# A minibinder against the strand and helix face of a STAS/SEC14 domain

A tyrosine on a β-strand marked this site, offering a partner both an aromatic ring to lean on and a backbone to pair with. It belonged to the target, a STAS/SEC14 domain-containing protein from Cytophagales, against which variants of a 91-residue minibinder were ranked. All structures and effects on binding described here were computational predictions, and none was measured.

Target sequence: MNSLPQAKEGHYFQNAAGKLSHNPAGFVRMVWSAERAPIEVIKAFYEQALALLLNSGSRKILSDHGLRAPLSGPAQEWLTENWMPRAISQARARYCAIVEGADPMHRLSTQSVVASSPSGLVFQRFSNAEEAQAWLVNARI

Starting binder sequence: MTKEEISKMSLEELVEFLKNSGEDLSDEEAEAVFDRQNEILEEFGIYYYSPRPSPKAMLKILEILKEAEERDEDPATLSLKMSLAFVEDAQ

The predicted pose of the binder on its target:
Amino acid sequence: MNSLPQAKEGHYFQNAAGKLSHNPAGFVRMVWSAERAPIEVIKAFYEQALALLLNSGSRKILSDHGLRAPLSGPAQEWLTENWMPRAISQARARYCAIVEGADPMHRLSTQSVVASSPSGLVFQRFSNAEEAQAWLVNARI
Amino acid sequence: MTKEEISKMSLEELVEFLKNSGEDLSDEEAEAVFDRQNEILEEFGIYYYSPRPSPKAMLKILEILKEAEERDEDPATLSLKMSLAFVEDAQ
């Protein structure tokens, strides 16, 4: 029986906000949980994503919103005004593929974040993770 | 030290071990420290898989945990402090 070589995604970090992994095709995957977490835990999750971008040299993010709850106003503001600029300047993050969440209120949050985001990060929204990944793999650095 | 000895260390013992080991920490010892650290972190809902953080980052995490225990810090604030230390270590 053949065993396949293990060229697989490496799990990195988990907290109440979700799970982070690094795909060997060169992107960080953020799989958000449905749990409502304190803003500090959400921030911690993003900071670990930044650490992973820095350590892996990846410039691409897949954010899988699935069952994710809407972001609070303060979280949206911090994300667009604090975290995204640092991800761009420090890790040279360039592309973010978003797998749309099921919750319409969360989709409105995503639209607001994208509209308010710094110009250095290119977003594309998808209905499923397979399409998001295909787009990321083909995106030029 | 052996994996067995490290797996039983308290938080304070881990801090002292890493401080005293410096650059002499073997890969086997680093893995055992990582496993023990993750056991402690599970109380906060935090678990790291791979790659393993540097020994410097592991020491920072342990020192943050020790201080938080002494001050009875809020777990969410603790989680953010630890994550910021990882970003600093990555730069």

The starting binder met the target in two ways. Its loop from I46 to S50 ran along the target strand from H11 to Q14, forming backbone hydrogen bonds. Its fifth helix, with contacts from A76 to A90, lay across target P38 and the helical surface from E40 to L54. Each trial made one mutation in the current lead, the best design up to that point.

## The middle of helix 5

Trial 1 made F86→L, and next to the starting design this variant was predicted to bind far better. Binder F86 had rested against target Q48, whereas the leucine only grazed Q48 and A51. Elsewhere, binder P51 gained contact with target N55 and binder L80 with target A44, while the hydrogen bonds from binder Y48 to target Q48 and binder Y49 to target Q14 disappeared. The smaller side chain may have let the surrounding surfaces settle together. This variant became the current lead.

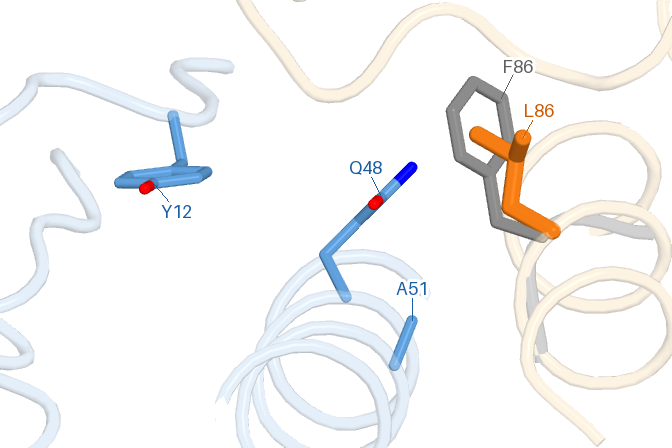
F86→L beside target Y12, Q48 and A51, with the old side chain in gray, the new one in orange and target residues in blue. These views use one predicted model apiece and draw its polar contacts as dashes; the discussion ignores those that don't recur across predictions.

In trial 2, the computed outcome of L84→R was a large loss in target engagement. Both side chains lay against target E47. An arginine beside a glutamate might suggest a salt bridge, but none appeared. Leucine probably suited the nonpolar stem of E47, while arginine brought a charge that is costly to shield from water. L84 stayed.

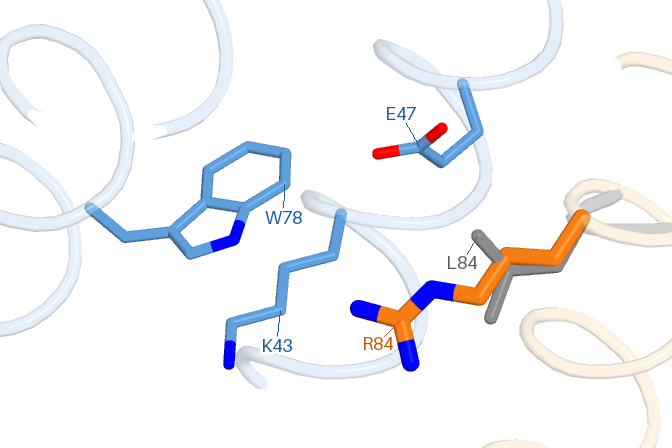
L84→R with target K43, E47 and W78.

## The loop along the target strand

Trial 3, Y49→T, seemed to hurt predicted binding. The binder's tyrosine had covered target H11 and Y12 while pairing its backbone with that of Y12. Threonine kept the pairing and the H11 contact and added a hydrogen bond to the H11 backbone, but it no longer packed against Y12. Binder A76 also left target P38. The new bond apparently did not repay the lost packing, and Y49 was retained.

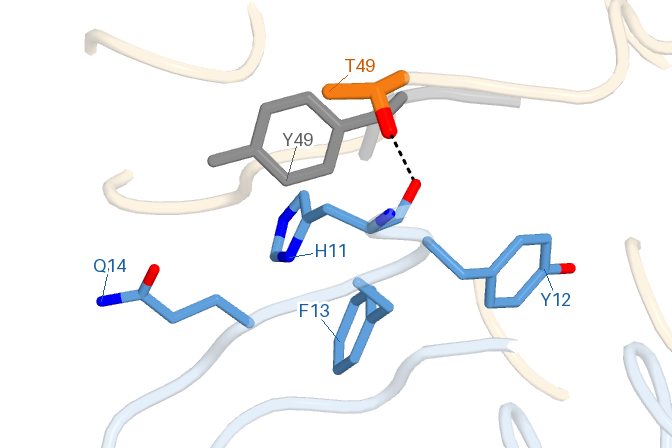
Y49→T with target H11, Y12, F13 and Q14.

Per the model, Y48→R in trial 4 probably lowered affinity, and by a wide margin. Binder Y48 had lain against both target F13 on the strand and target Q48 on the helix. Arginine kept F13 and touched and hydrogen-bonded to target Y12, but gave up Q48. A flexible, charged chain was plausibly a poor substitute for a flat ring where strand met helix. The current lead was unchanged.

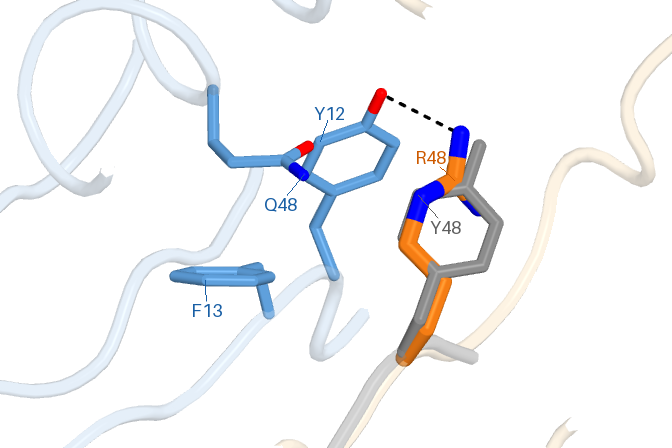
Y48→R with target Y12, F13 and Q48.

Trial 5 made Y49→F, and the variant was expected to bind about as well as the current lead. Phenylalanine preserved the packing against target H11 and Y12 and the backbone bond to Y12, and it also reached target F13. Because this mutation removed only a hydroxyl, it suggested that the ring was the useful part of the side chain. With no clear gain, tyrosine stayed.

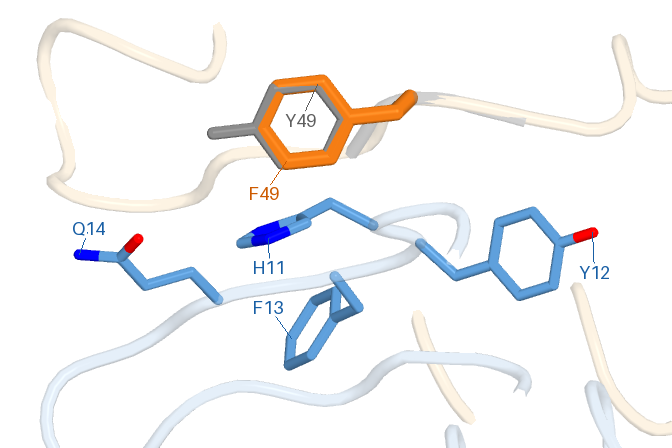
Y49→F with target H11, Y12, F13 and Q14.

## The early turns of helix 5

In trial 6, the predicted result of L80→N was a large loss of binding. Binder L80 had spanned target E40, K43 and A44, where the carbon stems of two charged residues and an alanine methyl offered a nonpolar patch. The variant could not be placed reliably on the target, so its contacts were unknown. A short, polar amide was presumably ill suited to that patch, and L80 was kept.

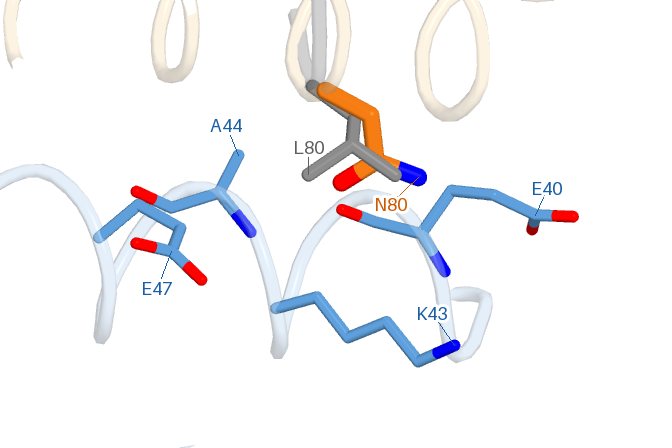
L80→N, with the variant laid onto the earlier design's pose, beside target E40, K43, A44 and E47.

## Backbone pairing in the loop

Trial 7, S50→G, appeared to help binding in the model. In the current lead, binder S50 had simply rested against target Y12. Glycine made a backbone-to-backbone hydrogen bond with Y12 instead, and on helix 5, binder S79 gained a hydrogen bond to target N15. Glycine can adopt backbone angles that other residues find strained, which may have eased the loop into line with the strand. The variant carrying both L86 and G50 became the current lead.

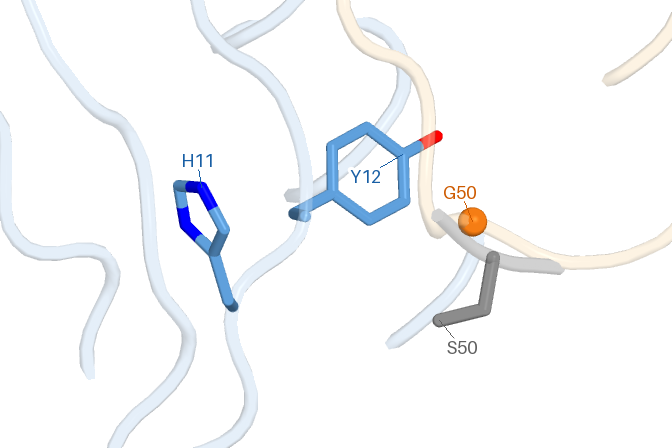
S50→G with target H11 and Y12.

According to the prediction, Y47→A in trial 8 probably reduced affinity. Binder Y47 had both leaned on target Q14 and paired with its backbone. Alanine merely brushed target F13 and Q14, and the bond from binder S79 to target N15 was lost too. Alanine has the same backbone groups, so the larger side chain had likely helped hold them in position. Y47 remained.

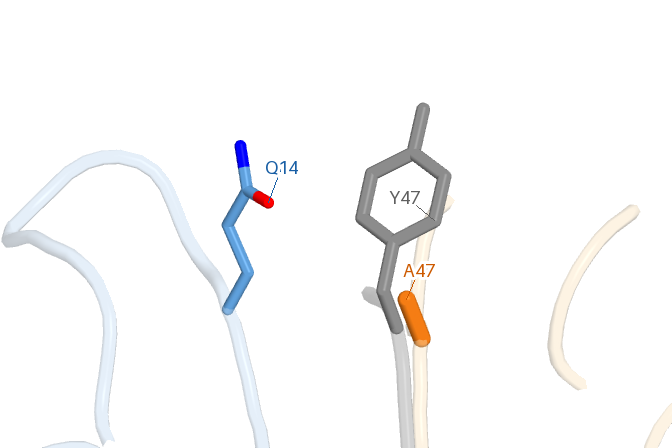
Y47→A with target Q14.

## Along helix 5 and its tail

Trial 9 made Q91→S, and the variant was modelled as binding about as well as the current lead. At the binder's C-terminus, Q91 had hydrogen-bonded to target Q90, while the shorter serine scarcely reached target L54 and Q90. A bond at a chain end may be worth little, since such ends tend to be mobile and water competes for the same groups. The mutation was not carried forward.

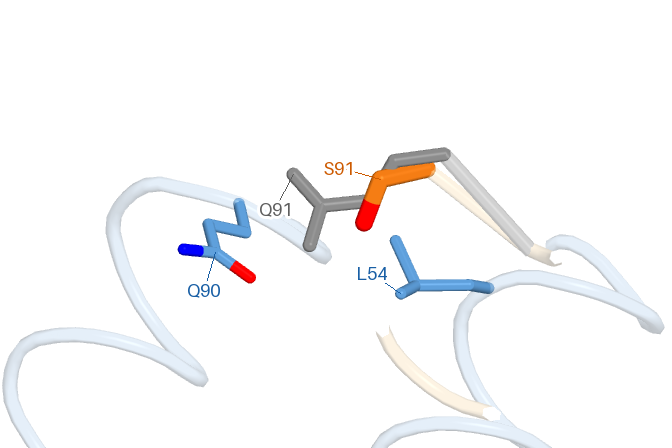
Q91→S with target L54 and Q90.

In trial 10, the computed outcome of T77→Y was essentially no change in engagement. Binder T77, early in helix 5, had hardly met target E40. Tyrosine lay against that glutamate and hydrogen-bonded to it. The added contact brought no evident benefit, perhaps because E40 was equally well served by water. The current lead kept T77.

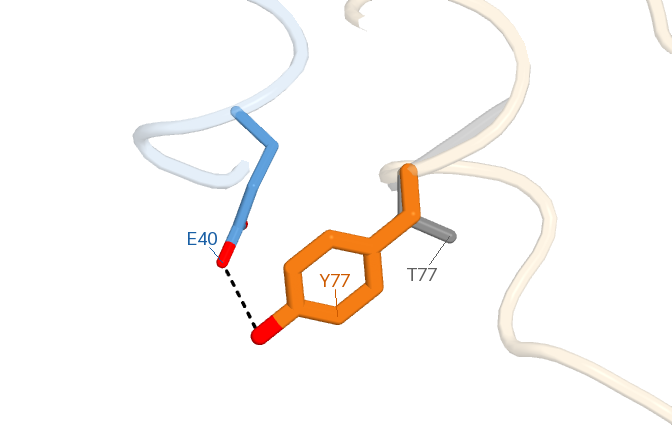
T77→Y with target E40.

Trial 11, S79→K, seemed to hurt predicted binding severely. The small serine on binder helix 5 had formed a hydrogen bond to target N15. No trustworthy arrangement of the complex emerged with lysine, leaving no new contacts to compare. One reasonable inference was that a long, charged side chain could not be accommodated so close to the target. S79 stayed.

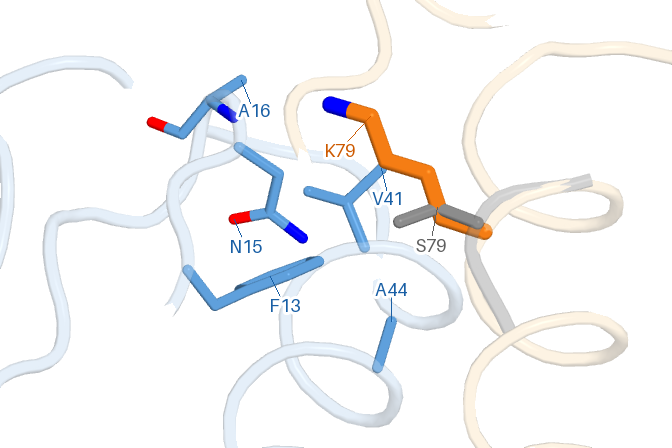
S79→K, with the variant laid onto the earlier design's pose, beside target F13, N15, A16, V41 and A44.

## Side chains of the loop

Per the model, Y49→K in trial 12 probably weakened affinity. Lysine kept the backbone bond and packing with target Y12 but lost target H11, and binder S79 lost its bond to target N15. This complemented the other mutations at this position: threonine had packed against only H11 and lysine against only Y12, whereas both aromatic residues covered the pair. That breadth seemed to be what mattered, and Y49 was retained.

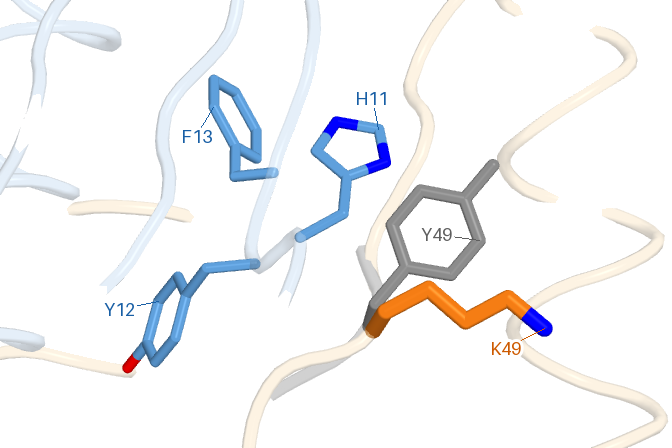
Y49→K with target H11, Y12 and F13.

Trial 13 made Y48→I, and the variant was predicted to bind far worse than the current lead. In that lead, binder Y48 sat against target Y12, which isoleucine only skimmed. Binder A90 gained contact with target A51, but binder Y47 lost its packing against target Q14, and the hydrogen bonds from binder G50 to target Y12 and binder S79 to target N15 vanished. Since charged and aliphatic replacements both fared badly, the tyrosine's shape probably helped seat the whole loop. Y48 was kept.

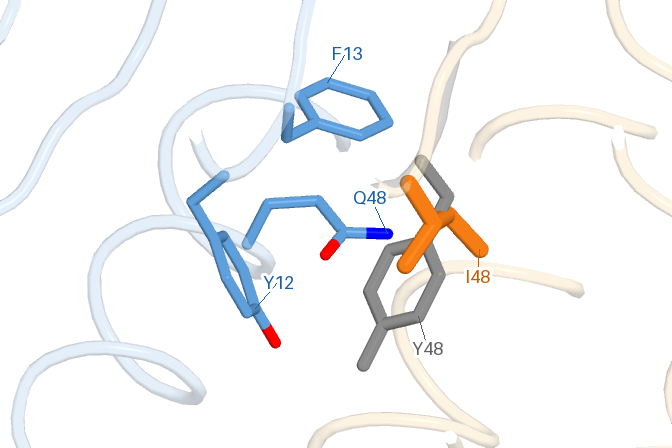
Y48→I with target Y12, F13 and Q48.

In trial 14, the modelled effect of I46→Y on engagement was a large loss. Tyrosine kept isoleucine's contact with target F13 and added a hydrogen bond to target Q48, which binder Y48 now also touched. On helix 5, however, binder S83 lost its bond to target Q48, binder S79 its bond to target N15, and binder L80 its contact with target A44. The bulkier ring may have displaced the helix while competing for Q48. I46 remained.

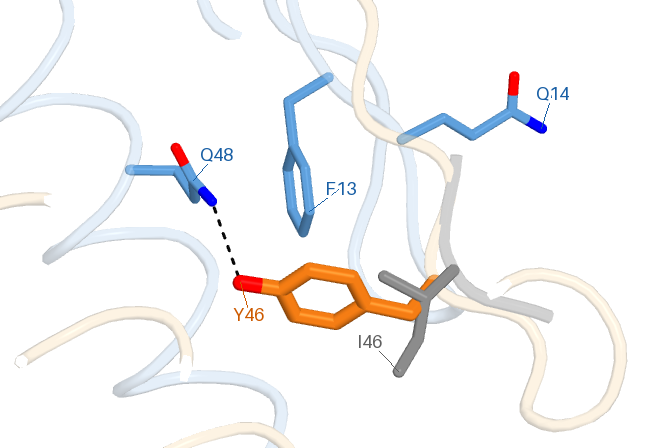
I46→Y with target F13, Q14 and Q48.

## Loop positions at the periphery

Trial 15, D72→G, looked neutral for predicted binding. This position lay in the binder loop before helix 5, and neither aspartate nor glycine made a lasting contact with the target. Removing a charge and adding flexibility apparently mattered little away from the interface. The mutation was not adopted.

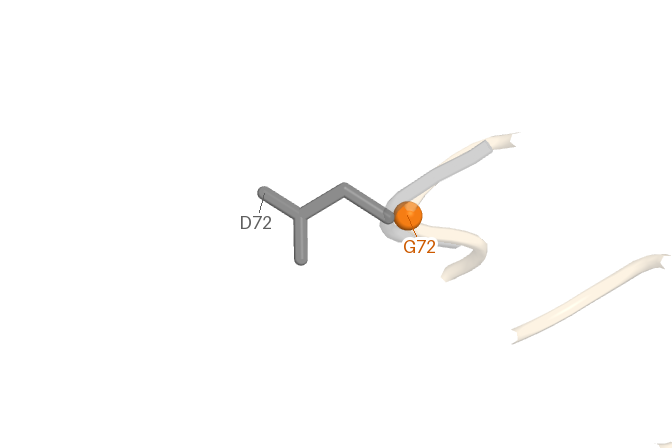
D72→G, with no target residue close enough to be drawn.

By the model's estimate, G45→E in trial 16 probably left affinity about where it was. Just ahead of the binder's strand-pairing segment, both residues made only glancing contact with target Q14 and N15. The glutamate presumably found room but no useful partner. The current lead kept G45.

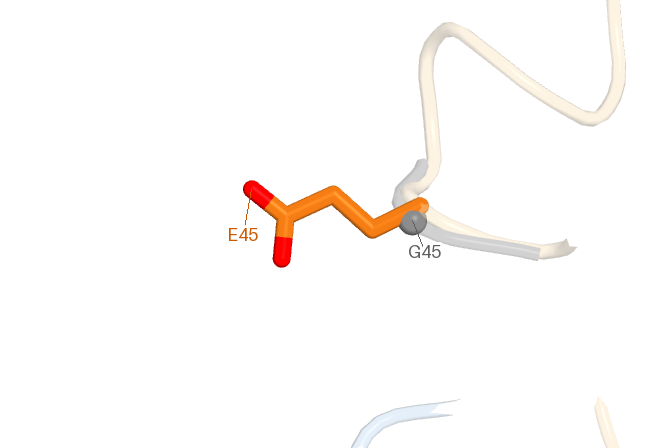
G45→E, with no target residue close enough to be drawn.

## The nonpolar face of helix 5

Trial 17 made L80→I, and next to the current lead the variant was expected to bind far worse. Isoleucine touched the same target residues as leucine, E40, K43 and A44, so the local contacts did not explain the drop. Nearby, binder A76 left target P38 and binder S79 lost its bond to target N15. Isoleucine branches closer to the backbone and may have shifted the helix. Taken with the asparagine result, this suggested that the position needed leucine's shape as well as its nonpolar character. L80 stayed.

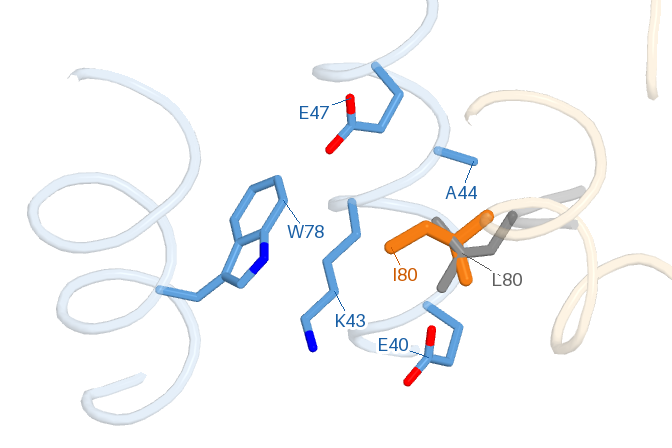
L80→I with target E40, K43, A44, E47 and W78.

## The whole interface

The best design overall was the variant from trial 7, carrying F86→L and S50→G. It was predicted to bind far better than the starting design, and its interface was modelled with confidence.

Final binder sequence: MTKEEISKMSLEELVEFLKNSGEDLSDEEAEAVFDRQNEILEEFGIYYYGPRPSPKAMLKILEILKEAEERDEDPATLSLKMSLALVEDAQ

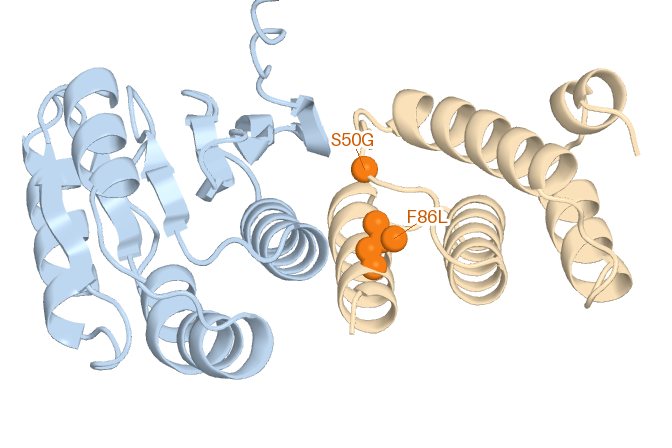
The whole final complex, with the target in pale blue, the binder in pale orange and the side chains that differ from the start as orange spheres.

Along the target strand, the predictions favored a binder loop that paired its backbone with target Y12 and Q14 and supported that pairing with rings. In the binder, this meant tyrosine at 47 and 48, tyrosine or phenylalanine at 49, glycine over serine at 50, and isoleucine over the bulkier tyrosine at 46.

On binder helix 5, they favored leucine at 80 against target E40, K43 and A44, leucine at 84 against target E47, leucine over phenylalanine at 86, and a small serine at 79 within reach of target N15. Binder A76, S83, V87 and A90 also made contacts, but their preferences were not tested. Binder positions 45, 72, 77 and 91 each tolerated the one replacement tried.

The predictions argued against long, positively charged side chains at binder positions 48, 49, 79 and 84, against removing the loop's rings, and against polar or β-branched replacements at 80. An extra side-chain hydrogen bond was not enough to improve predicted binding, and the favored designs were those whose side chains let the loop and the helix sit on the target together.